The target was the protein component of ribonuclease P from an unclassified member of the Bacteroidota.

Target sequence: METNGNTFKKAERLHSVTLISSLFEHGKSMFVYPFKVVFWETSEVVFPPVQILVVVPKRTFKHAVDRNRIKRLIREAYRTNKQLLWEKRSKDAQQLLIGFVYVGKTILSYAEIEKKLILVLHRLS

Starting minibinder: NNEYFLEYIQGVFEGGEPEISGLWQNQAGVPMSISALIEFFRRKYEETGKESYLEVVNYLESLQ

Modelled complex:
């Protein structure tokens, strides 16, 4: 089943302990404020072609409500724009793992978060 | 890239992360207990020497 449109299914969320460890241990990184983006291609060509996780550091945002708000903004921006990345990937491409780390010191507006997340998706495609 | 690993782990257990709270899985797709996670990350520390894994182990142990 191919994921299209503005959905964000549970399978698109990175949950394997082994893959998460590989992402942080071996991943490549790039910086597009407010994001530090860690990414890694697995050895498998499997569906879904992309899985993500989001990090909002507790050392910067001490209240869980603020961290959860930032996570929701990032996931919403990803959900509505992920086709920019998915449409460009070859059907034979290895699965891509992405970690979005929010390194901003304040909660940016949705529009600003979305603009920068779109730039990240183009850079990854 | 390891500098944000502990922050991610803490975010899962303290932020009520809905998609992966208590549902982290091994490669076979089986949910892992906190004890199993401790064992997994302790082995990663032993194998790699990366202190970020020990930091995660210490954090997870504090939850028990």
């Amino acid at each position: 089943m191919e994921t299209n449109g503005n959905t964000f299914k549970k399978a698109e969320r990175l949950h394997s302990v082994t893959l998460i460890s590989s992402l942080f241990e071996h991943g490549k990184s790039m910086f597009v404020y407010p994001f530090k983006v860690v990414f890694w291609e697995t050895s498998e060509v499997v569906f879904p072609p992309v899985q993500i996780l989001v990090v909002v550091p507790k050392r910067t945002f001490k209240h869980a409500v603020d961290r959860n708000r930032i996570k929701r903004l990032i996931r919403e921006a990803y959900r509505t724009n992920k086709q920019l990345l998915w449409e460009k990937r070859s059907k034979d491409a290895q699965q891509l793992l992405i970690g979005f780390v929010y390194v901003g010191k304040t909660i940016l507006s949705y529009a600003e978060i979305e603009k920068k997340l779109i730039l990240v998706l183009h850079r990854l495609s | 890239n390891n500098e944000y690993f502990l922050e991610y782990i803490q975010g899962v257990f303290e932020g009520g992360e809905p998609e992966i709270s208590g549902l982290w899985q091994n490669q076979a797709g089986v949910p892992m207990s906190i004890s199993a996670l401790i064992e997994f990350f302790r082995r990663k520390y032993e194998e790699t020497g990366k202190e970020s894994y020990l930091e995660v182990v210490n954090y997870l142990e504090s939850l028990q």

All structures and binding changes described here were computed, not measured.

Following Y4K+Y8I+G15S, the complex was predicted to be less stable than with the starting design. In the binder's first helix, Y4 had rested against target K36, P57, R59 and V101, while Y8 had covered the target's hydrophobic I20, F24, L53 and V55. The new K4 found no lasting partner, and the smaller I8 reached only F24 and V55. In the following loop, S15 lost the backbone hydrogen bond to target N68. Reduced aromatic packing was a plausible cause, though no swap could be blamed alone. The start remained the incumbent, the best design so far.

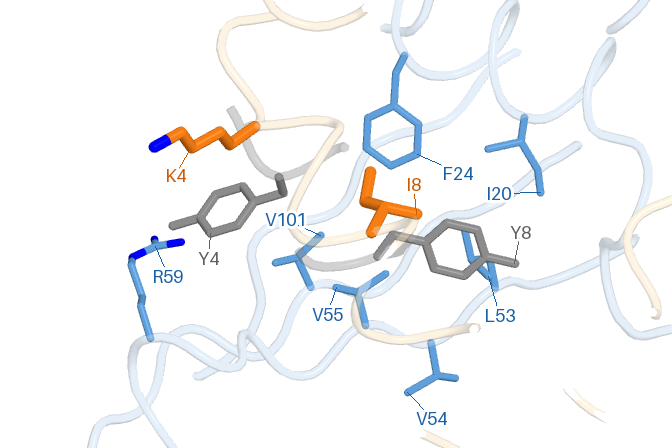
Y8I and Y4K near target I20, F24, L53, V55, R59 and V101, with old side chains in gray, new ones in orange and target residues in blue. Only one of the repeated predictions is pictured each time, with dashes for its possible hydrogen bonds; the discussion ignores those that don't recur across predictions.

N1Y+F40R amounted to a downgrade in predicted binding. The binder's terminal N1 had touched target F24 and V38 and hydrogen-bonded to the backbone of G27; Y1 instead made backbone hydrogen bonds with target F24 and E25. In the second helix, R40 kept the contact with target V17 and added a hydrogen bond to T18. Either the rearranged terminus or a charge beside a hydrophobic residue could have outweighed the new bonds.

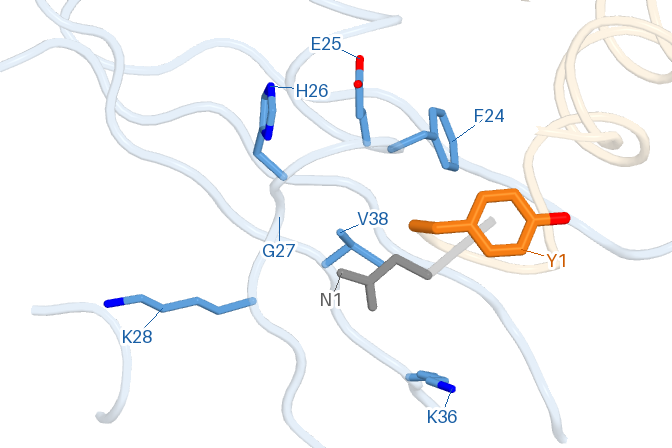
N1Y beside target F24, E25, G27 and V38.

E7F probably impaired binding, according to the prediction. In the first helix, E7 had formed a salt bridge with target R59 and a hydrogen bond to the backbone of K58. Phenylalanine still lay against P57 and R59 but made neither polar interaction, and binder Y4 lost touch with R59. A bulky ring seemed ill suited to this basic target loop.

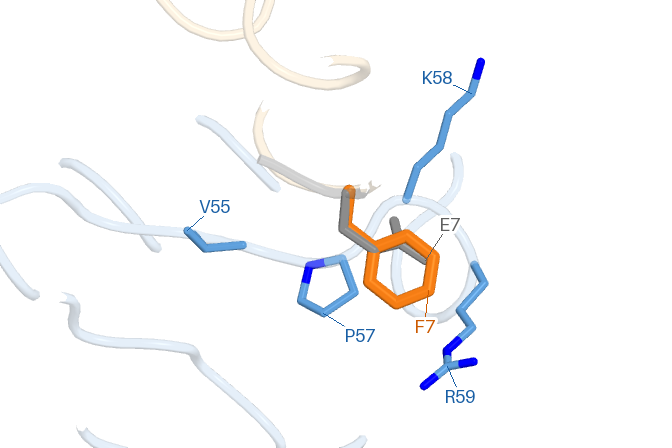
E7F with target V55, P57, K58 and R59.

With E3W+E19Y+Q25S, the binder was expected to bind far worse. Binder E3 had formed a salt bridge with target K36, and loop residue Q25 had paired its backbone with target H15 and V17, whereas E19 had lacked a steady partner. The variant could not be placed reliably on the target, so there were no new contacts to explain the decline.

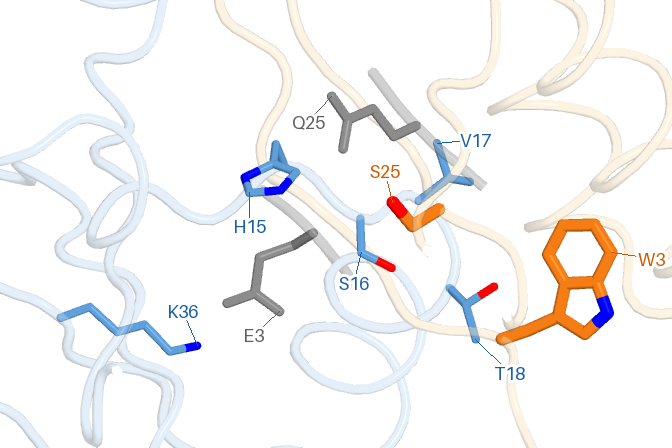
Q25S and E3W, laid onto the earlier design's pose, with target H15, S16, V17, T18 and K36.

N1Q+Y8F+Q25K registered as a computed regression from the incumbent. Binder Q1 only grazed the target and lost the hydrogen bond to G27. F8, lacking the tyrosine hydroxyl, kept target L53 and V55 but exchanged I20 and F24 for G99 and V101. Binder K25 retained the backbone bond to target V17 but no longer hydrogen-bonded to H15. Any of these shifts might have mattered, and the start stayed in place.

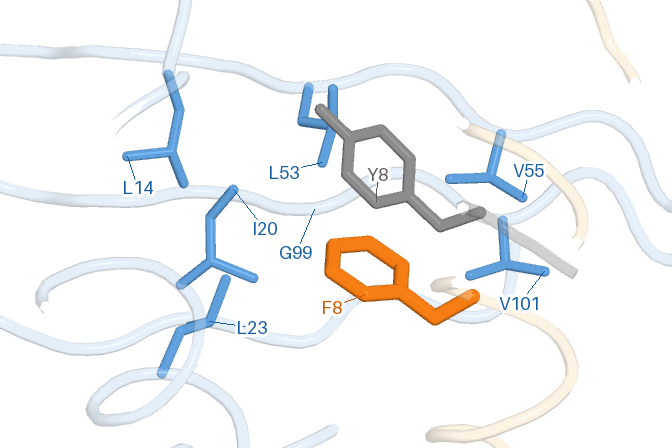
Y8F among target I20, L53, V55, G99 and V101.

After G15D+E17D, the modelled complex was more stable. Both swaps lay in the loop after the first helix, facing a basic target helix. D15 preserved glycine's backbone bond to target N68 and added salt bridges with R67 and K71. D17 kept the bridge to target R75 and also engaged K71. Nearby, binder E19 gained contact with target R13 and R75, and binder L23 with target H15. Better charge complementarity was the likely reason, and this variant became the incumbent.

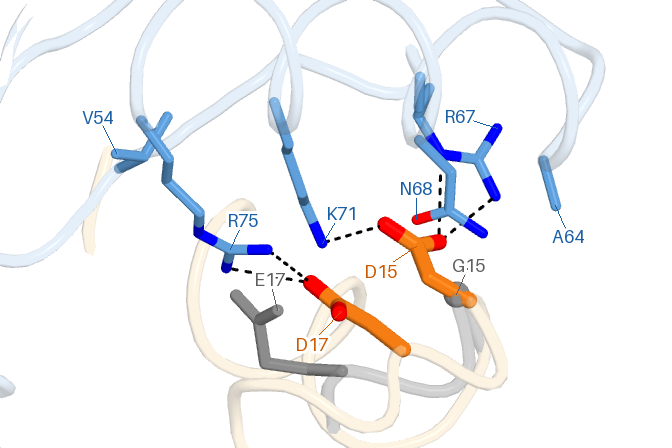
G15D and E17D facing target R67, N68, K71 and R75.

F5L+E7D+Q25K counted as an upgrade to predicted binding. Binder L5 still leaned on target F24, the shorter D7 retained the salt bridge to target R59, and K25 kept the backbone pairing with target H15 and V17. Binder N1 and Y4 gained contact with target F24, and N2 bonded to the backbone of target E25, although binder E3 lost its salt bridge. The first helix may have settled more favorably, but the credit could not be divided. All three swaps were carried forward, including Q25K, previously part of a losing combination.

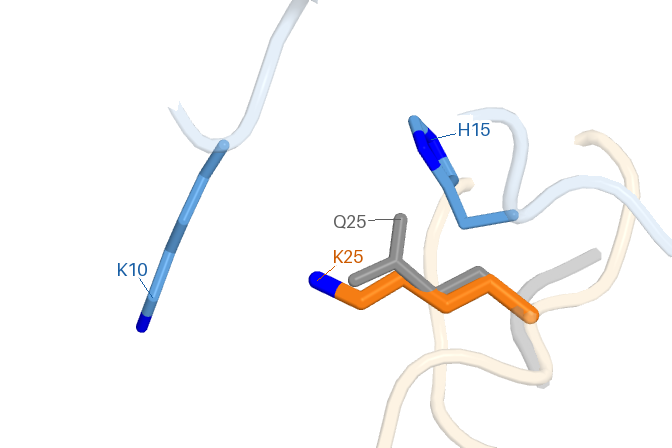
Q25K beside target K10 and H15.

N2L probably made no difference to modelled binding. At the start of the first helix, leucine kept the backbone bond with target F24 and replaced a hydrogen bond to target E25 with packing against both residues. The trade appeared even, and the incumbent stood.

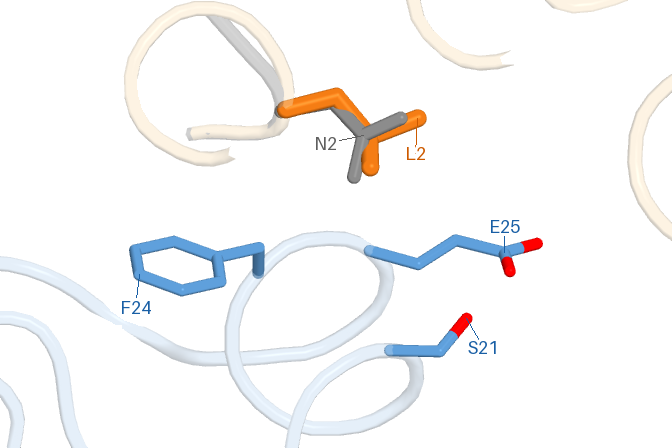
N2L with target S21, F24 and E25.

With Q27D, the binder was expected to bind about equally well. The loop glutamine had only brushed target T18, whereas aspartate hydrogen-bonded to it. Such a bond competes with water, which may explain why it earned nothing. The swap was not kept.

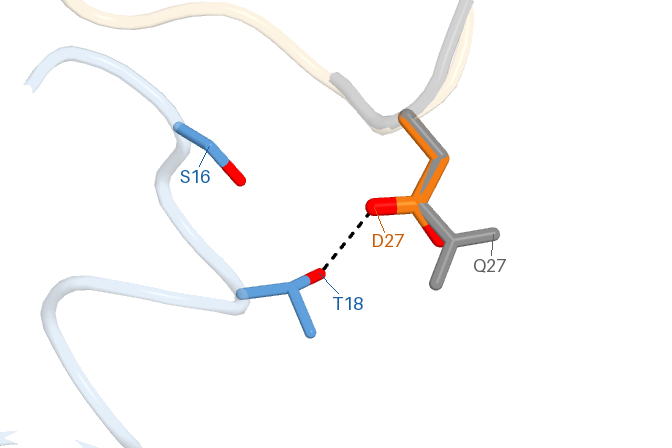
Q27D near target S16 and T18.

G11I+E19D brought no computed change from the incumbent. I11 extended from the first helix to target V55, where glycine had offered no side chain. Binder D19 added a salt bridge to target R75 but gave up a backbone bond to R13. Gains and losses may have cancelled, and neither swap was adopted.

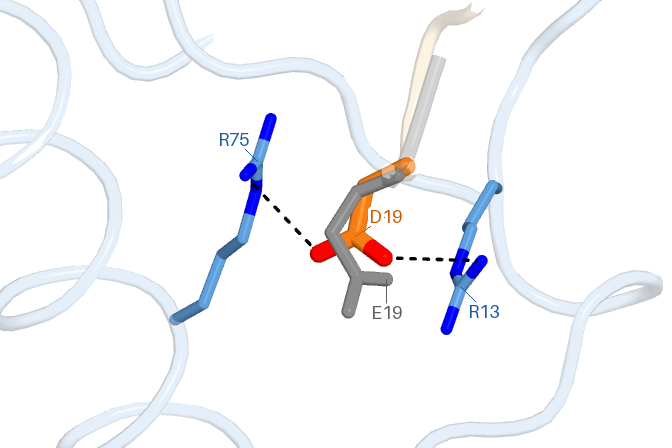
E19D with target R13 and R75.

Following K50Y, the predicted complex was about as stable as before. Both side chains at this binder loop position lay against target E25, suggesting that the positive charge was dispensable. The incumbent kept its lysine.

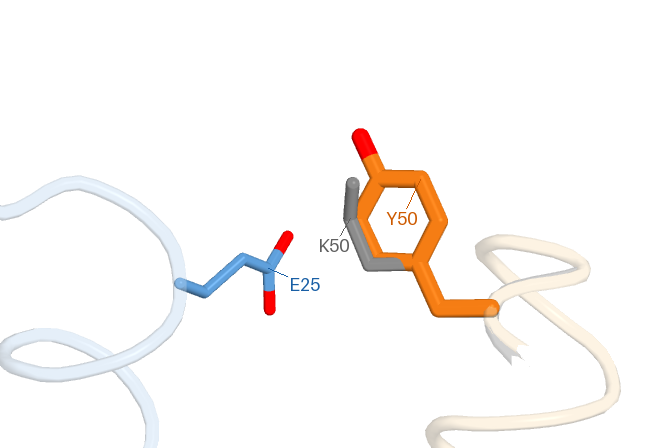
K50Y beside target E25.

F40Y was best read as a neutral swap for predicted binding. From the second helix, either ring covered target V17, T18 and S21. The added hydroxyl found no new partner, and binder Y53 lost its hydrogen bond to S21 at no evident cost. F40 was retained.

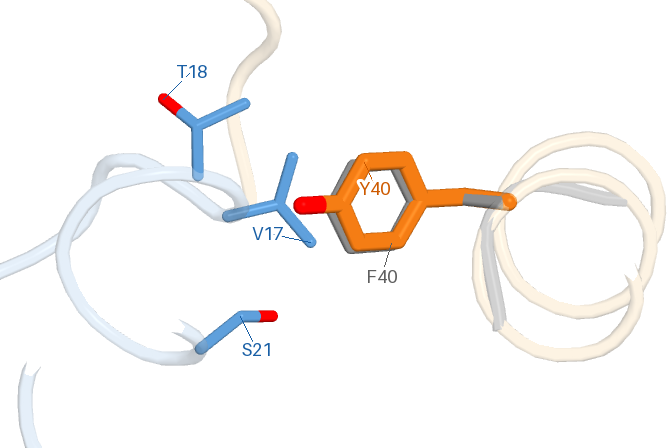
F40Y against target V17, T18 and S21.

E19D+L23Y+K25N probably left binding unchanged, as modelled. Binder D19 moved the salt bridge from target R13 to R75, Y23 reached target K10 as well as H15, and N25 added a hydrogen bond to H15. The backbone pairing with target H15 and V17 persisted and perhaps mattered more than these loop side chains. The incumbent held.

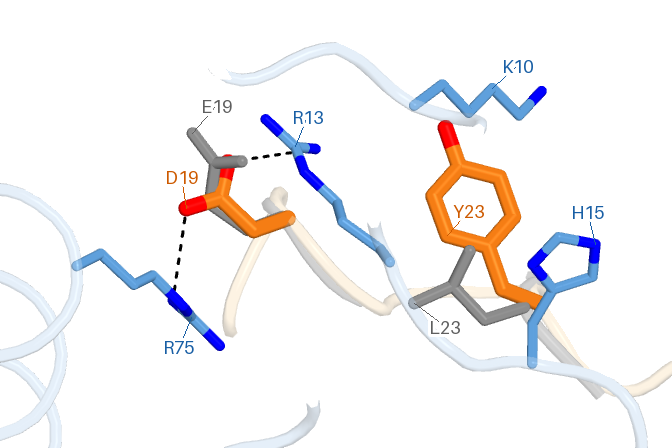
E19D and L23Y with target K10, R13, H15 and R75.

With N1Y+Y4K+K44Q, the binder was expected to bind far worse. Y1 lost the bond to target G27 and barely reached F24 and V38. K4 still touched target F24 and V101 but brought a positive charge close to R59. In the second helix, Q44 exchanged the salt bridge with target E25 for a hydrogen bond to S21. Charge repulsion and lost polar anchors plausibly acted together, and the variant was set aside.

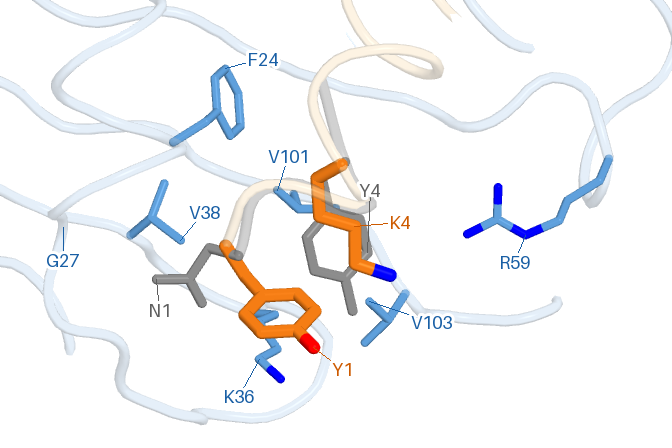
Y4K and N1Y near target F24, G27, K36, V38, R59 and V101.

W24I marked a computed improvement on the incumbent. The loop tryptophan had contacted target V17 and I20, while isoleucine touched only V17. Elsewhere, binder N2 gained packing against target F24 and binder D17 against target K71, but other packing disappeared. The contacts did not readily explain the gain; a compact, branched side chain may simply have fitted the loop better. This variant became the incumbent.

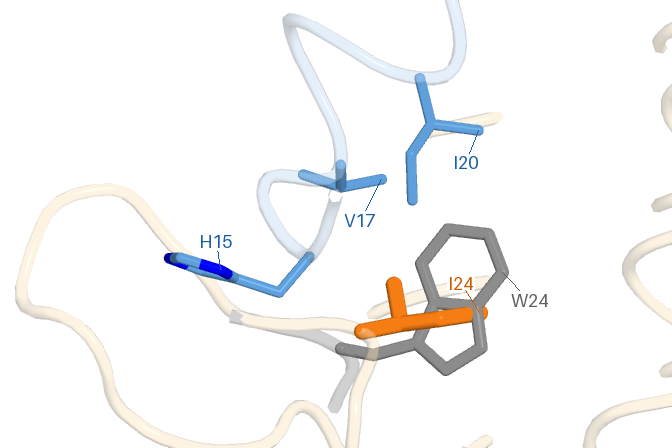
W24I beside target H15, V17 and I20.

After L5F+E19D, the modelled complex was about equally stable. Binder F5 met target F24 just as leucine had, suggesting that either hydrophobic residue served. D19 formed salt bridges with both target R13 and R75, where glutamate had bridged only to R13, but the pair brought no net benefit and was not kept.

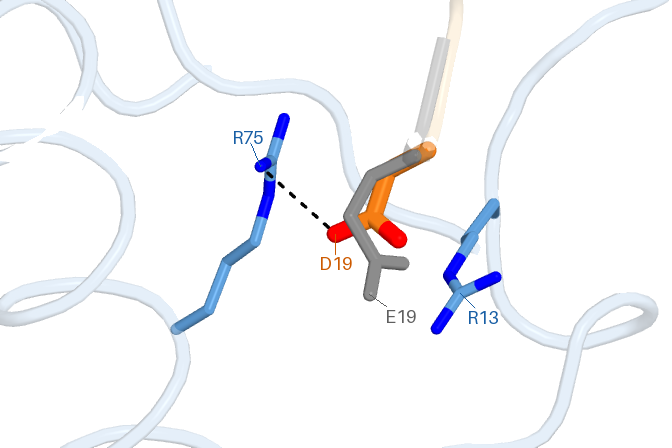
E19D near target R13 and R75.

D7P+Q10N+L23V proved neutral for predicted binding. In the first helix, P7 stayed against target P57 but lost the salt bridge to R59, while N10 settled against target K58. In the loop, V23 gained a backbone bond to target H15 and lost contact with R13. Either the R59 bridge was dispensable or the new contacts compensated for it, and the incumbent remained.

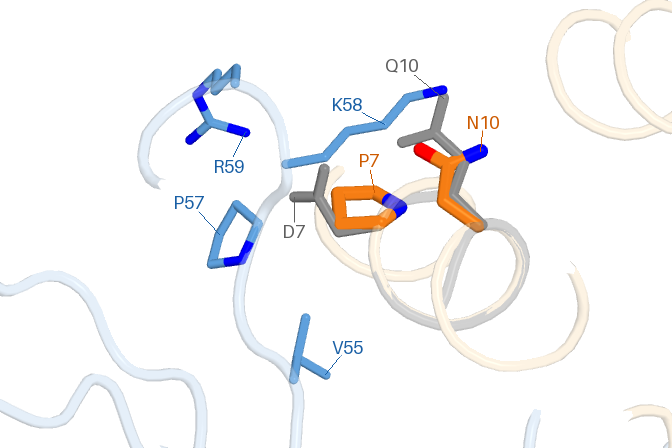
D7P and Q10N with target V55, P57, K58 and R59.

The best design overall carried F5L+E7D+G15D+E17D+W24I+Q25K and was predicted to bind far better than the start.

Final sequence: NNEYLLDYIQGVFEDGDPEISGLIKNQAGVPMSISALIEFFRRKYEETGKESYLEVVNYLESLQ

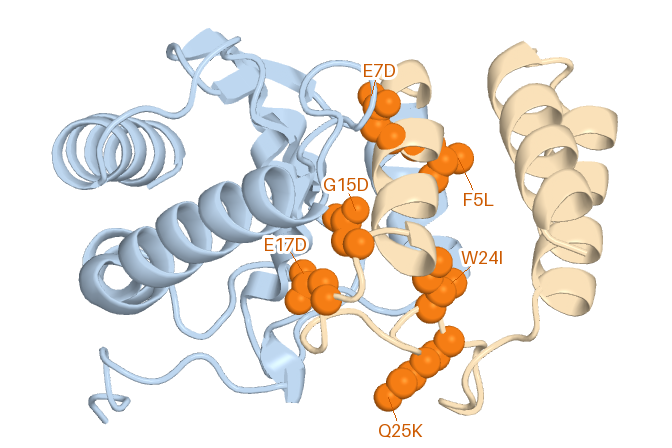
The whole final complex, with the target in pale blue, the binder in pale orange and the side chains that differ from the start as orange spheres.

The predictions favored a binder that combined hydrophobic packing with an acidic loop. In the first helix, Y4 and Y8 covered the target surface around F24, L53, V55 and V101, supported by leucine or phenylalanine at position 5. Aspartates at binder positions 15 and 17, tested as a pair, matched target R67, K71 and R75, and either acid served at 19. Isoleucine was preferred to tryptophan at binder position 24, joining M32, F40 and F41 around target V17. Binder position 25 accepted several polar side chains when its backbone stayed paired with target H15 and V17, while binder K44 and Y53 engaged target E25.

The predictions argued against phenylalanine at binder position 7. Variants that replaced N1 or Y8, or put lysine at 4, also consistently fared worse, although those swaps always came with others. Extra contacts at binder positions 2 and 27, or a new aromatic ring at 50, brought no predicted gain in binding.